Designing an antibody Fv against a HigA antidote protein

The target was a bacterial addiction module antidote protein of the HigA family.

Target sequence: MKMYNPPHPGEVLQELYLQPLGLTVTETADALGVSHQILSAIIEGCYSITPDIAMRLSKAFSTNPTVWLGMEQDYDLWQVKQRLDLSEVRVLRDSESEFMASF

Starting Fv, with the heavy chain (HC) and light chain (LC) each numbered sequentially: VH: QVQLQQSGPRLVRPSQTLSLTCAISGDSVSSLFIGWSWIRQSPSRGLEWLGRTYYISQWINDYAVSVKSRITVNPDTSRNQFTLQLNSVTPEDTALYYCARLEQLYVFFDIWGQGTLVTVSS VL: QSALTQPASVSGSPGQSITISCTGTSSNMGGKYRISWYQQHPDKAPKVLLYEVSQRASGVSSRFSGSKSGNTASLTISGLQAEDQADYHCSSGRMSRPGVFGGGTKLTVL

Predicted complex (target, then binder):
């Protein structure tokens, strides 16, 4: 999936799940079995969705864990693309590149 | 390419239900992170977003506060389309109705249907 | 209520540049809102010109550009042409509240 400036998955969690369901961060952290500090950091975009957290979210909200991990991946790749200079990276296999197709 | 084709009656009597259909070609109504939306346009209110349906592991609908008590937007995966139902209409619901594809759920409306002018009159 | 304010009309001569403003508040134009602009010719559906403040949609001329300062977004059309005569709509959206529209601006090309 090709997105422009994708949101952090924590923003998705807050705006599409917690807010519509009337759930507080406290209730949600307790239900997920994670600390309030970690969940708050995820929502603020300061902590990544790990596979552990993706599995917990998927059970809690009846989602596929790859949705959460995919959103984190899209966010991370976009952030790296904005700052990373690849000019010194040498091409070692010169054929149709999935790297260029992603960018 | 992606196209949206609207259908439905153009005259609806007050207190009845306005029903419109938007058929999708070149895309799937189940596409991830796409909000299938209804928007209306009138001289007095301009463009007004009404609601969306979207799929992220499950179907989710949400609606503008102004119509939330009267509106339903539903996907139809078997026909690759989505619908609008607006109950208890009044002449103030007279407007040009569009369906539109909302990219990334909220970022921009990139594909619009042709529009259906619906008149609510006795 | 939280409608975005646009001038009702603007005009310009062929070859000139014009700017259309779109002003909201922090509650509908703040940092989490994504801004887009649409062109609408008479009897036609709107067509997206810009998204994310300044990104041109596919096939849109580089004569169209956008910016935002505080709670005001701006669409600038350079090198005005007769076919630019249309209505222009701004929109803002966040994940929980998409599709906040301005009142629209009618551009007349003199």
């Amino acid at each position: 999936m090709k997105m422009y400036n994708p949101p952090h998955p924590g923003e998705v969690l807050q705006e599409l799940y917690l807010q519509p369901l009337g759930l507080t961060v406290t209730e949600t952290a307790d239900a997920l079995g994670v600390s309030h500090q970690i969940l708050s950091a995820i929502i603020e975009g300061c902590y990544s969705i790990t596979p552990d957290i993706a599995m917990r979210l998927s059970k809690a909200f009846s989602t596929n864990p790859t949705v959460w991990l995919g959103m984190e991946q899209d966010y991370d790749l976009w952030q790296v693309k904005q700052r990373l200079d690849l000019s010194e990276v040498r091409v070692l296999r010169d054929s149709e590149s999935e790297f260029m197709a992603s960018f | 390419q992606v196209q949206l084709q609207q259908s439905g009656p153009r005259l609806v009597r007050p207190s009845q239900t306005l029903s419109l259909t938007c058929a999708i070609s070149g895309d799937s109504v189940s596409s991830l992170f796409i909000g299938w939306s209804w928007i209306r346009q009138s001289p007095s209110r301009g463009l007004e977003w009404l609601g969306r349906t979207y799929y992220i592991s499950q179907w989710i609908n949400d609606y503008a506060v102004s119509v939330k008590s009267r509106i339903t937007v539903n996907p139809d995966t078997s026909r690759n389309q989505f619908t609008l139902q607006l109950n208890s209409v009044t002449p103030e619901d007279t407007a040009l109705y569009y369906c539109a594809r909302l990219e990334q759920l909220y970022v921009f409306f990139d594909i619009w249907g042709q529009g259906t002018l619906v008149t609510v009159s006795s | 209520q939280s409608a975005l304010t646009q001038p009702a009309s603007v005009s310009g001569s062929p070859g000139q540049s014009i700017t259309i403003s779109c002003t909201g508040t922090s509650s509908n134009m703040g940092g989490k809102y994504r801004i887009s602009w649409y062109q609408q010719h008479p009897d036609k559906a709107p067509k997206v010109l810009l998204y994310e403040v300044s990104q041109r949609a596919s096939g849109v001329s580089s004569r169209f550009s956008g910016s935002k300062s505080g709670n005001t977004a701006s669409l600038t059309i350079s090198g005005l042409q007769a076919e630019d005569q249309a209505d222009y709509h701004c929109s803002s959206g966040r994940m929980s509240r998409p599709g906040v529209f301005g009142g629209g601006t009618k551009l007349t090309v003199l």

All structures were computed rather than measured, as was every verdict on whether a substitution strengthened, weakened or maintained binding.

The first trial combined HC S57E and LC E52D. HC Ser57 had touched target Thr63 and hydrogen-bonded to the Asn64 backbone, while LC Glu52 lay against target Tyr4 and hydrogen-bonded to Asn5. The pair was predicted to be tolerated, and the starting design remained the reference, the best so far and the basis for the next trial. Both new residues kept those contacts and HC Glu57 added packing on target Asn64 and Val67, perhaps offsetting contacts lost by HC Tyr54 and Gln58.

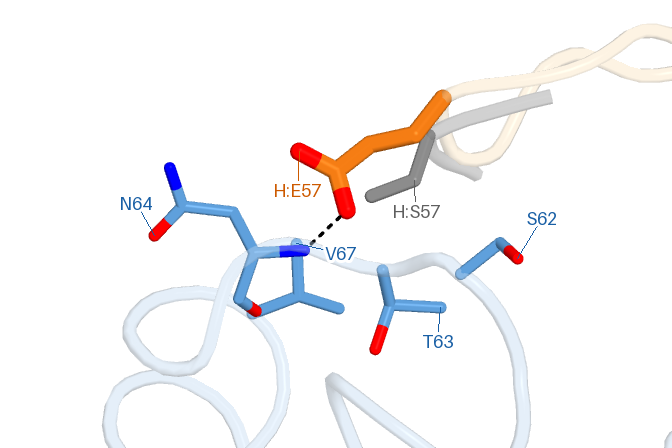
HC S57E near target Thr63, Asn64 and Val67, with the old side chain gray, the new one orange and target residues blue. These views use one predicted model apiece and draw its polar contacts as dashes; a bond that most other predictions lack is treated as absent in the text.

Next came HC I56M, LC Y51I and LC R94K. HC Ile56 had grazed target Leu16, Tyr17 and Val67, LC Tyr51 rested on target Tyr4, and LC Arg94 formed a salt bridge with target Glu15. This set was predicted to be damaging. HC Met56 packed against target Tyr17 and LC Ile51 still met target Tyr4, but LC Lys94 hardly reached target Glu15, suggesting that positive charge alone was not enough there.

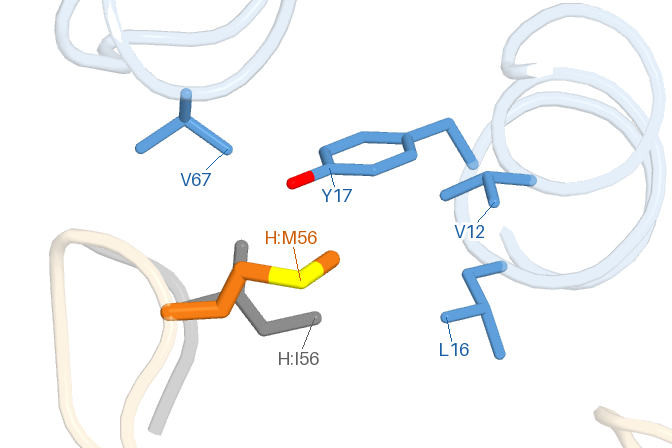
HC I56M beside target Leu16, Tyr17 and Val67.

HC S57F and LC R94F put phenylalanines in place of the serine bonded to target Asn64 and the arginine paired with target Glu15. The prediction was severely damaging. No reliable binding arrangement emerged, so contacts could not explain the result.

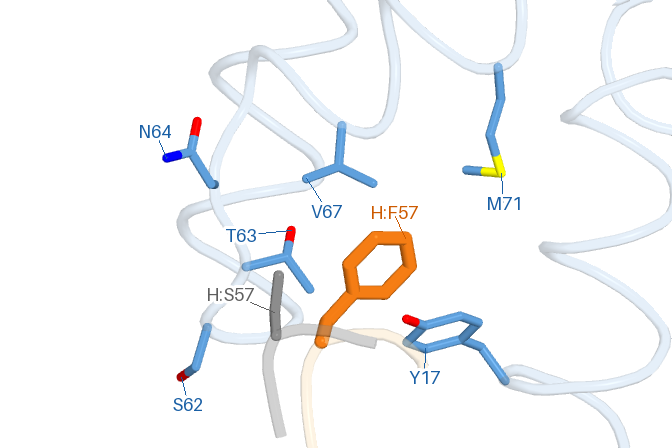
HC S57F with target Thr63, Asn64 and Val67.

LC R34I and LC S96M replaced an arginine that hydrogen-bonded to the backbone of target Asn5 and a serine that hydrogen-bonded to target Glu15. They were predicted to be highly damaging. The Fv could not be placed with confidence, leaving the loss of polar side chains as only a possible cause.

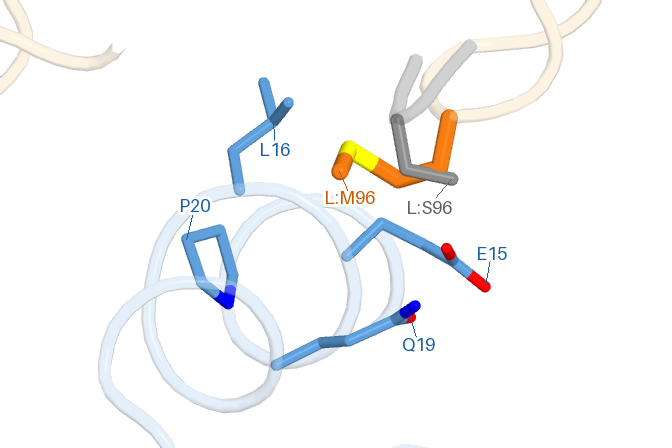
LC S96M near target Glu15 and Gln19.

The fifth trial, HC S57Y with LC R94G, returned to the partners of target Asn64 and Glu15. It was predicted to do heavy damage. HC Tyr57 lay against target Asn64 and Val67 without the hydrogen bond, and LC Gly94 made no lasting contact. LC Ser96 also lost its backbone bond to target Glu15, so a looser hold on that glutamate probably contributed.

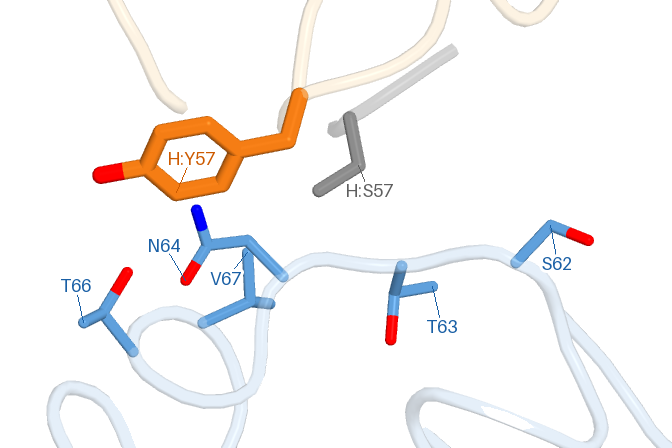
HC S57Y alongside target Asn64 and Val67.

HC S57Q and LC R34N changed residues that bonded to the target backbone at Asn64 and Asn5, respectively. The combination was predicted to be very damaging. HC Gln57 touched target Thr63 and Val67, while the short LC Asn34 had no stable partner. Both hydrogen bonds were gone, and either loss may have mattered.

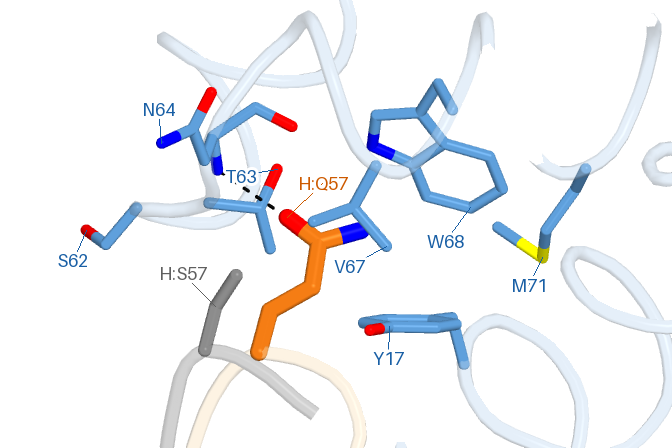
HC S57Q among target Thr63, Asn64 and Val67.

LC R34N was then paired with LC R94L, removing the arginines that held target Asn5 and Glu15. The predicted effect was strongly damaging. No dependable complex was obtained, although losing positive charge near the target's acidic Glu11 and Glu15 was a plausible cost.

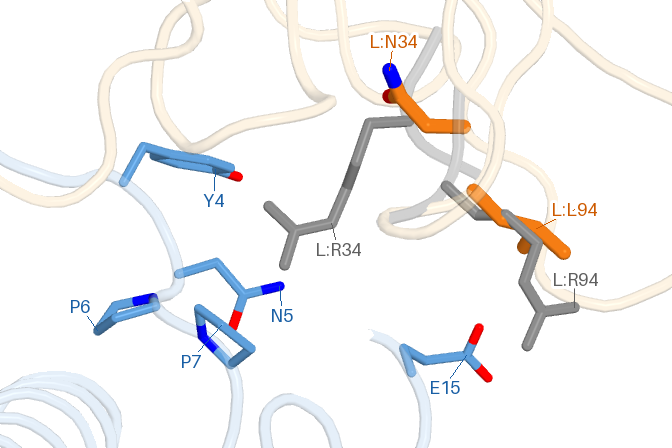
LC R34N and LC R94L with target Asn5, Pro7 and Glu15.

The eighth trial introduced HC F33W and LC R97N. HC Phe33 had packed against target Met3 and Met71, whereas LC Arg97 had no consistent contact. The pair was predicted to be advantageous and became the reference. HC Trp33 kept target Met71 and traded Met3 for Met1, while LC Asn97 stayed unengaged. The larger ring may have suited the flexible methionines in this arrangement, but an indirect effect of LC Asn97 was also possible.

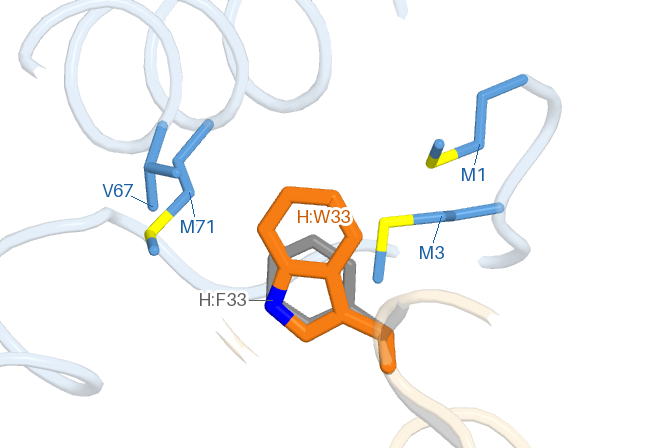
HC F33W near target Met1, Met3 and Met71.

HC S57V, LC K32H and LC S96L followed. HC Ser57 had contacted target Thr63 and Asn64, LC Lys32 leaned on target Glu11, and LC Ser96 hydrogen-bonded to target Glu15 and Gln19. Together they were predicted to be severely damaging. LC His32 gained a hydrogen bond to target Glu11, and both new hydrophobic residues found packing. However, HC Val57 lost the bond to target Asn64 and LC Leu96 kept only its backbone bond to target Glu15, so packing apparently failed to replace polar contacts.

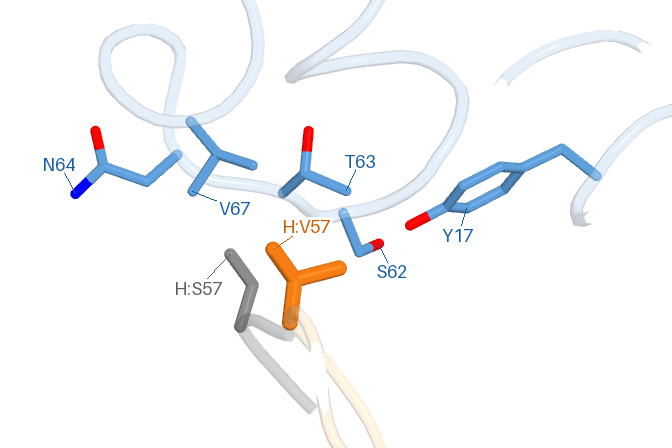
HC S57V beside target Tyr17, Thr63 and Val67.

LC Y51R and LC R94Y altered the framework tyrosine on target Tyr4 and the arginine bridging to target Glu15. This trial was predicted to be highly damaging. The Fv shifted, with LC Arg51 just brushing target Lys2 and LC Tyr94 hydrogen-bonding to target Glu11. The salt bridge vanished, as did bonds from LC Glu52 and Gln55 to target Asn5 and Tyr4, suggesting a disruption that spread across the light chain's contacts.

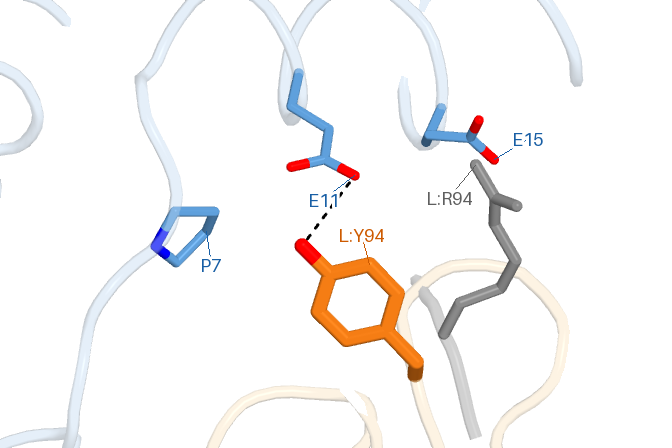
LC R94Y with target Pro7, Glu11 and Glu15.

In the next trial, HC L32I and LC E52D changed a leucine touching target Met1 and the glutamate at target Tyr4 and Asn5. The substitutions were predicted to be tolerated, and the reference stood. HC Ile32 lost regular contact, but LC Asp52 again preserved the glutamate's interactions, so the shorter acid seemed sufficient.

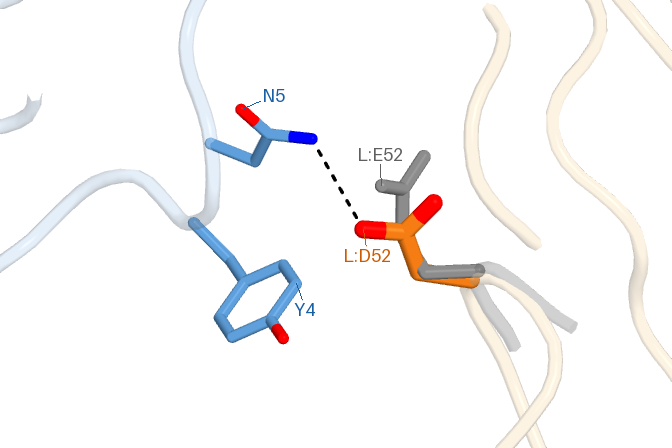
LC E52D next to target Tyr4 and Asn5.

HC L32A and HC Y106F trimmed the same leucine on target Met1 and removed the hydroxyl from a tyrosine that skimmed target Pro7. The predicted effect was neutral, and neither was kept. HC Ala32 had no settled contact, while HC Phe106 packed against target Pro7. The leucine's contact appeared dispensable at this stage.

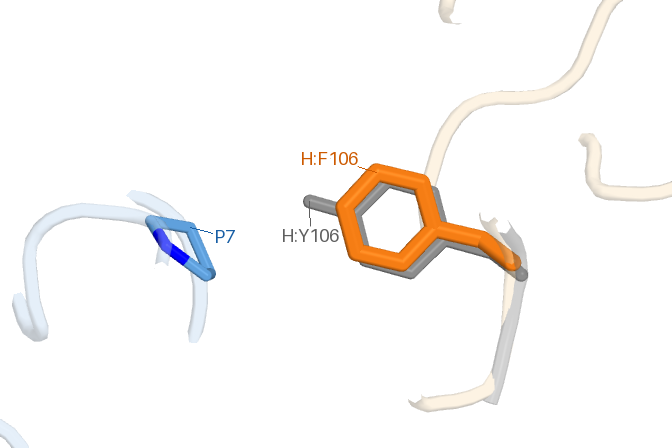
HC Y106F beside target Pro7.

The thirteenth trial joined HC Y54W, LC R34K and LC S96K. HC Tyr54 had only brushed target Leu16, LC Arg34 bonded to target Asn5, and LC Ser96 bonded to target Glu15 and Gln19. Predicted to be advantageous, this design became the reference. HC Trp54 rested on target Pro20, LC Lys34 formed a salt bridge with target Glu11, and LC Lys96 lay along target Glu15 and Gln19, keeping its backbone bond to the former.

The Fv also moved: HC Leu32 and Trp33 reached target Val67, HC Ile56 switched to target Tyr17, and HC Ser57 released target Thr63 and Asn64. Aromatic packing on proline, charge pairing and the new orientation could each have helped.

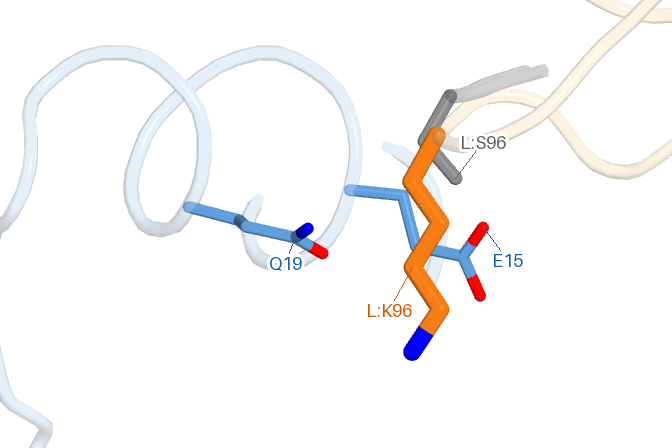
LC S96K with target Glu15 and Gln19.

LC E52L and LC M95W came next. The glutamate had contacted target Tyr4 and Asn5, and the methionine nestled among target Pro7, Glu11, Val12, Glu15 and Leu16. The pair was predicted to be very damaging. LC Leu52 kept target Tyr4 but lost the bond to Asn5, and LC Trp95 no longer touched target Val12. The missing bond or a poor fit of the bulky ring could have been responsible.

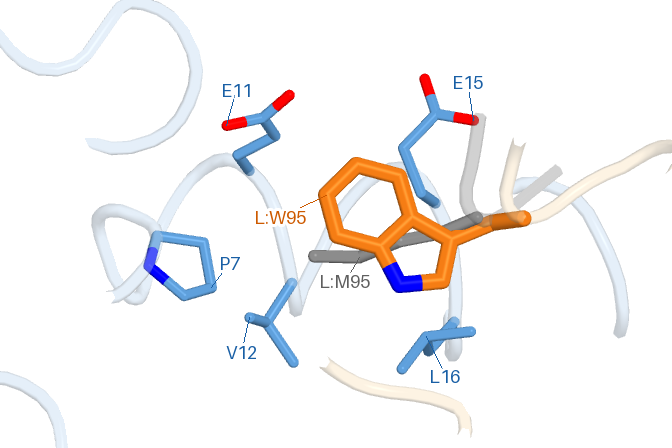
LC M95W amid target Pro7, Glu11, Val12, Glu15 and Leu16.

HC W33F and LC K34R restored two starting residues. The tryptophan had been touching target Leu16, Val67 and Met71, and the lysine was paired with target Glu11. The double reversal was predicted to be advantageous and was carried forward as the reference. HC Phe33 now met target Val12, Tyr17, Val67 and Met71, LC Arg34 regained the backbone of target Asn5, and LC Lys32 settled against target Glu11. The smaller ring may have fitted better once the Fv had moved, although its effect was not separated from the arginine's.

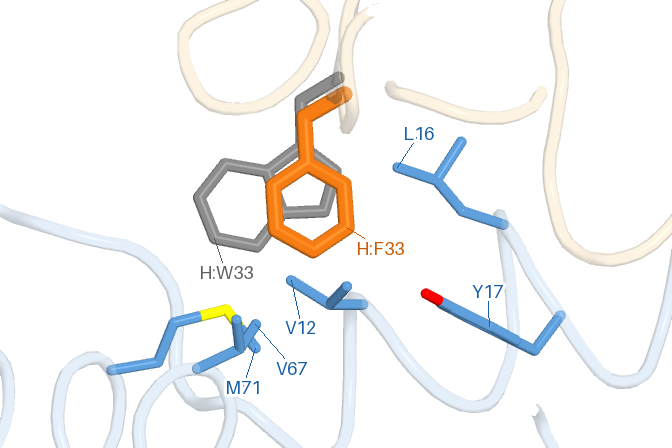
HC W33F among target Val12, Tyr17, Val67 and Met71.

HC Q58K and LC K96S replaced a glutamine lying on target Leu21 and the lysine against target Glu15. They were predicted to be tolerated, leaving the reference unchanged. HC Lys58 still touched target Leu21, and LC Ser96 added a side-chain hydrogen bond to target Glu15 while keeping the backbone one. Either serine or lysine seemed workable at LC position 96.

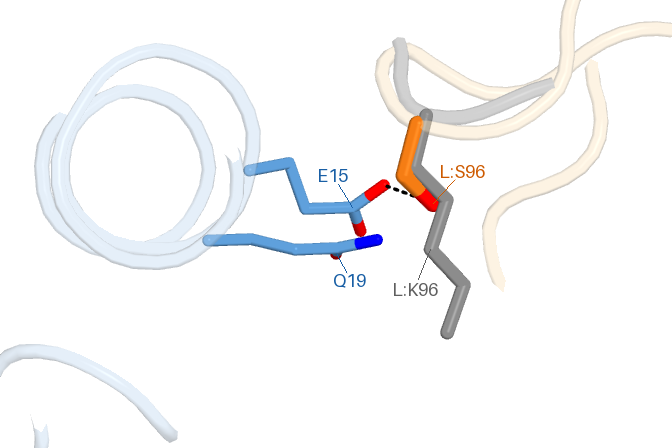
LC K96S near target Glu15 and Gln19.

HC W54I and LC M95I put isoleucine in place of the tryptophan on target Pro20 and the methionine bedded against target Val12 and its neighbors. This was predicted to be damaging. HC Ile54 made no persistent contact, and LC Ile95 lost target Val12 despite gaining a backbone bond to Glu15. HC Phe33 also left target Val12 and Tyr17, pointing to poorer hydrophobic packing.

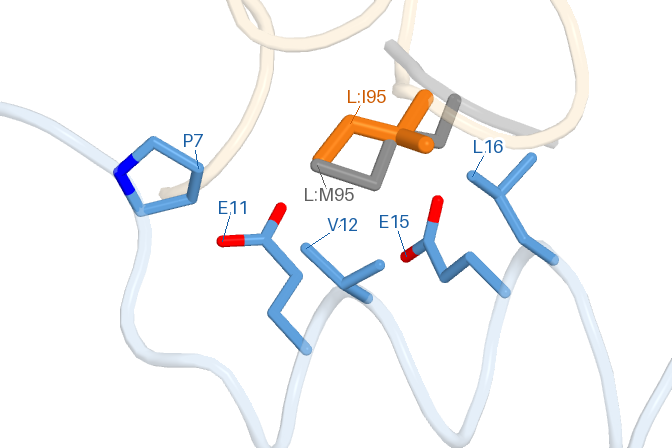
LC M95I with target Pro7, Glu11, Val12, Glu15 and Leu16.

The best design overall came from the fifteenth trial. It differed from the start by HC Y54W, LC S96K and LC R97N, and was predicted to be far better, with a confidently modelled interface.

Final sequence: VH: QVQLQQSGPRLVRPSQTLSLTCAISGDSVSSLFIGWSWIRQSPSRGLEWLGRTWYISQWINDYAVSVKSRITVNPDTSRNQFTLQLNSVTPEDTALYYCARLEQLYVFFDIWGQGTLVTVSS VL: QSALTQPASVSGSPGQSITISCTGTSSNMGGKYRISWYQQHPDKAPKVLLYEVSQRASGVSSRFSGSKSGNTASLTISGLQAEDQADYHCSSGRMKNPGVFGGGTKLTVL

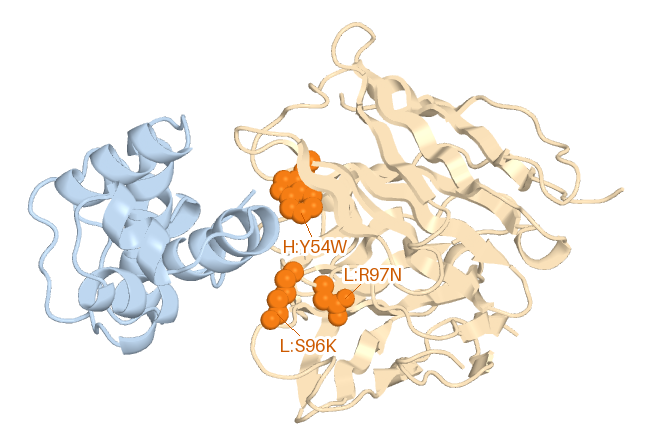
The final complex, with the target pale blue, the Fv pale orange and side chains that differ from the start as orange spheres.

Taken together, the predictions favored hydrophobic packing on the target's helices, bordered by polar contacts. Because substitutions always came in groups, the preference at each position remained an inference. The favored packing used a phenylalanine at HC 33 against target Val12, Tyr17, Val67 and Met71, a large aromatic at HC 54 on target Pro20, and a flexible methionine at LC 95 reaching target Val12. HC Leu105, Tyr106 and Phe108 extended the interface over the target's N-terminal loop.

On the polar side, the predictions favored arginine at LC 94 for target Glu15, lysine or serine at LC 96 beside it, a positive residue at LC 34 near target Asn5 and Glu11, and either acidic residue at LC 52 for target Asn5. They argued against replacing LC Arg94 or Tyr51, neutralizing LC 34, putting hydrophobic side chains at LC 52 or 96, and exchanging LC Met95 for a branched or bulky residue.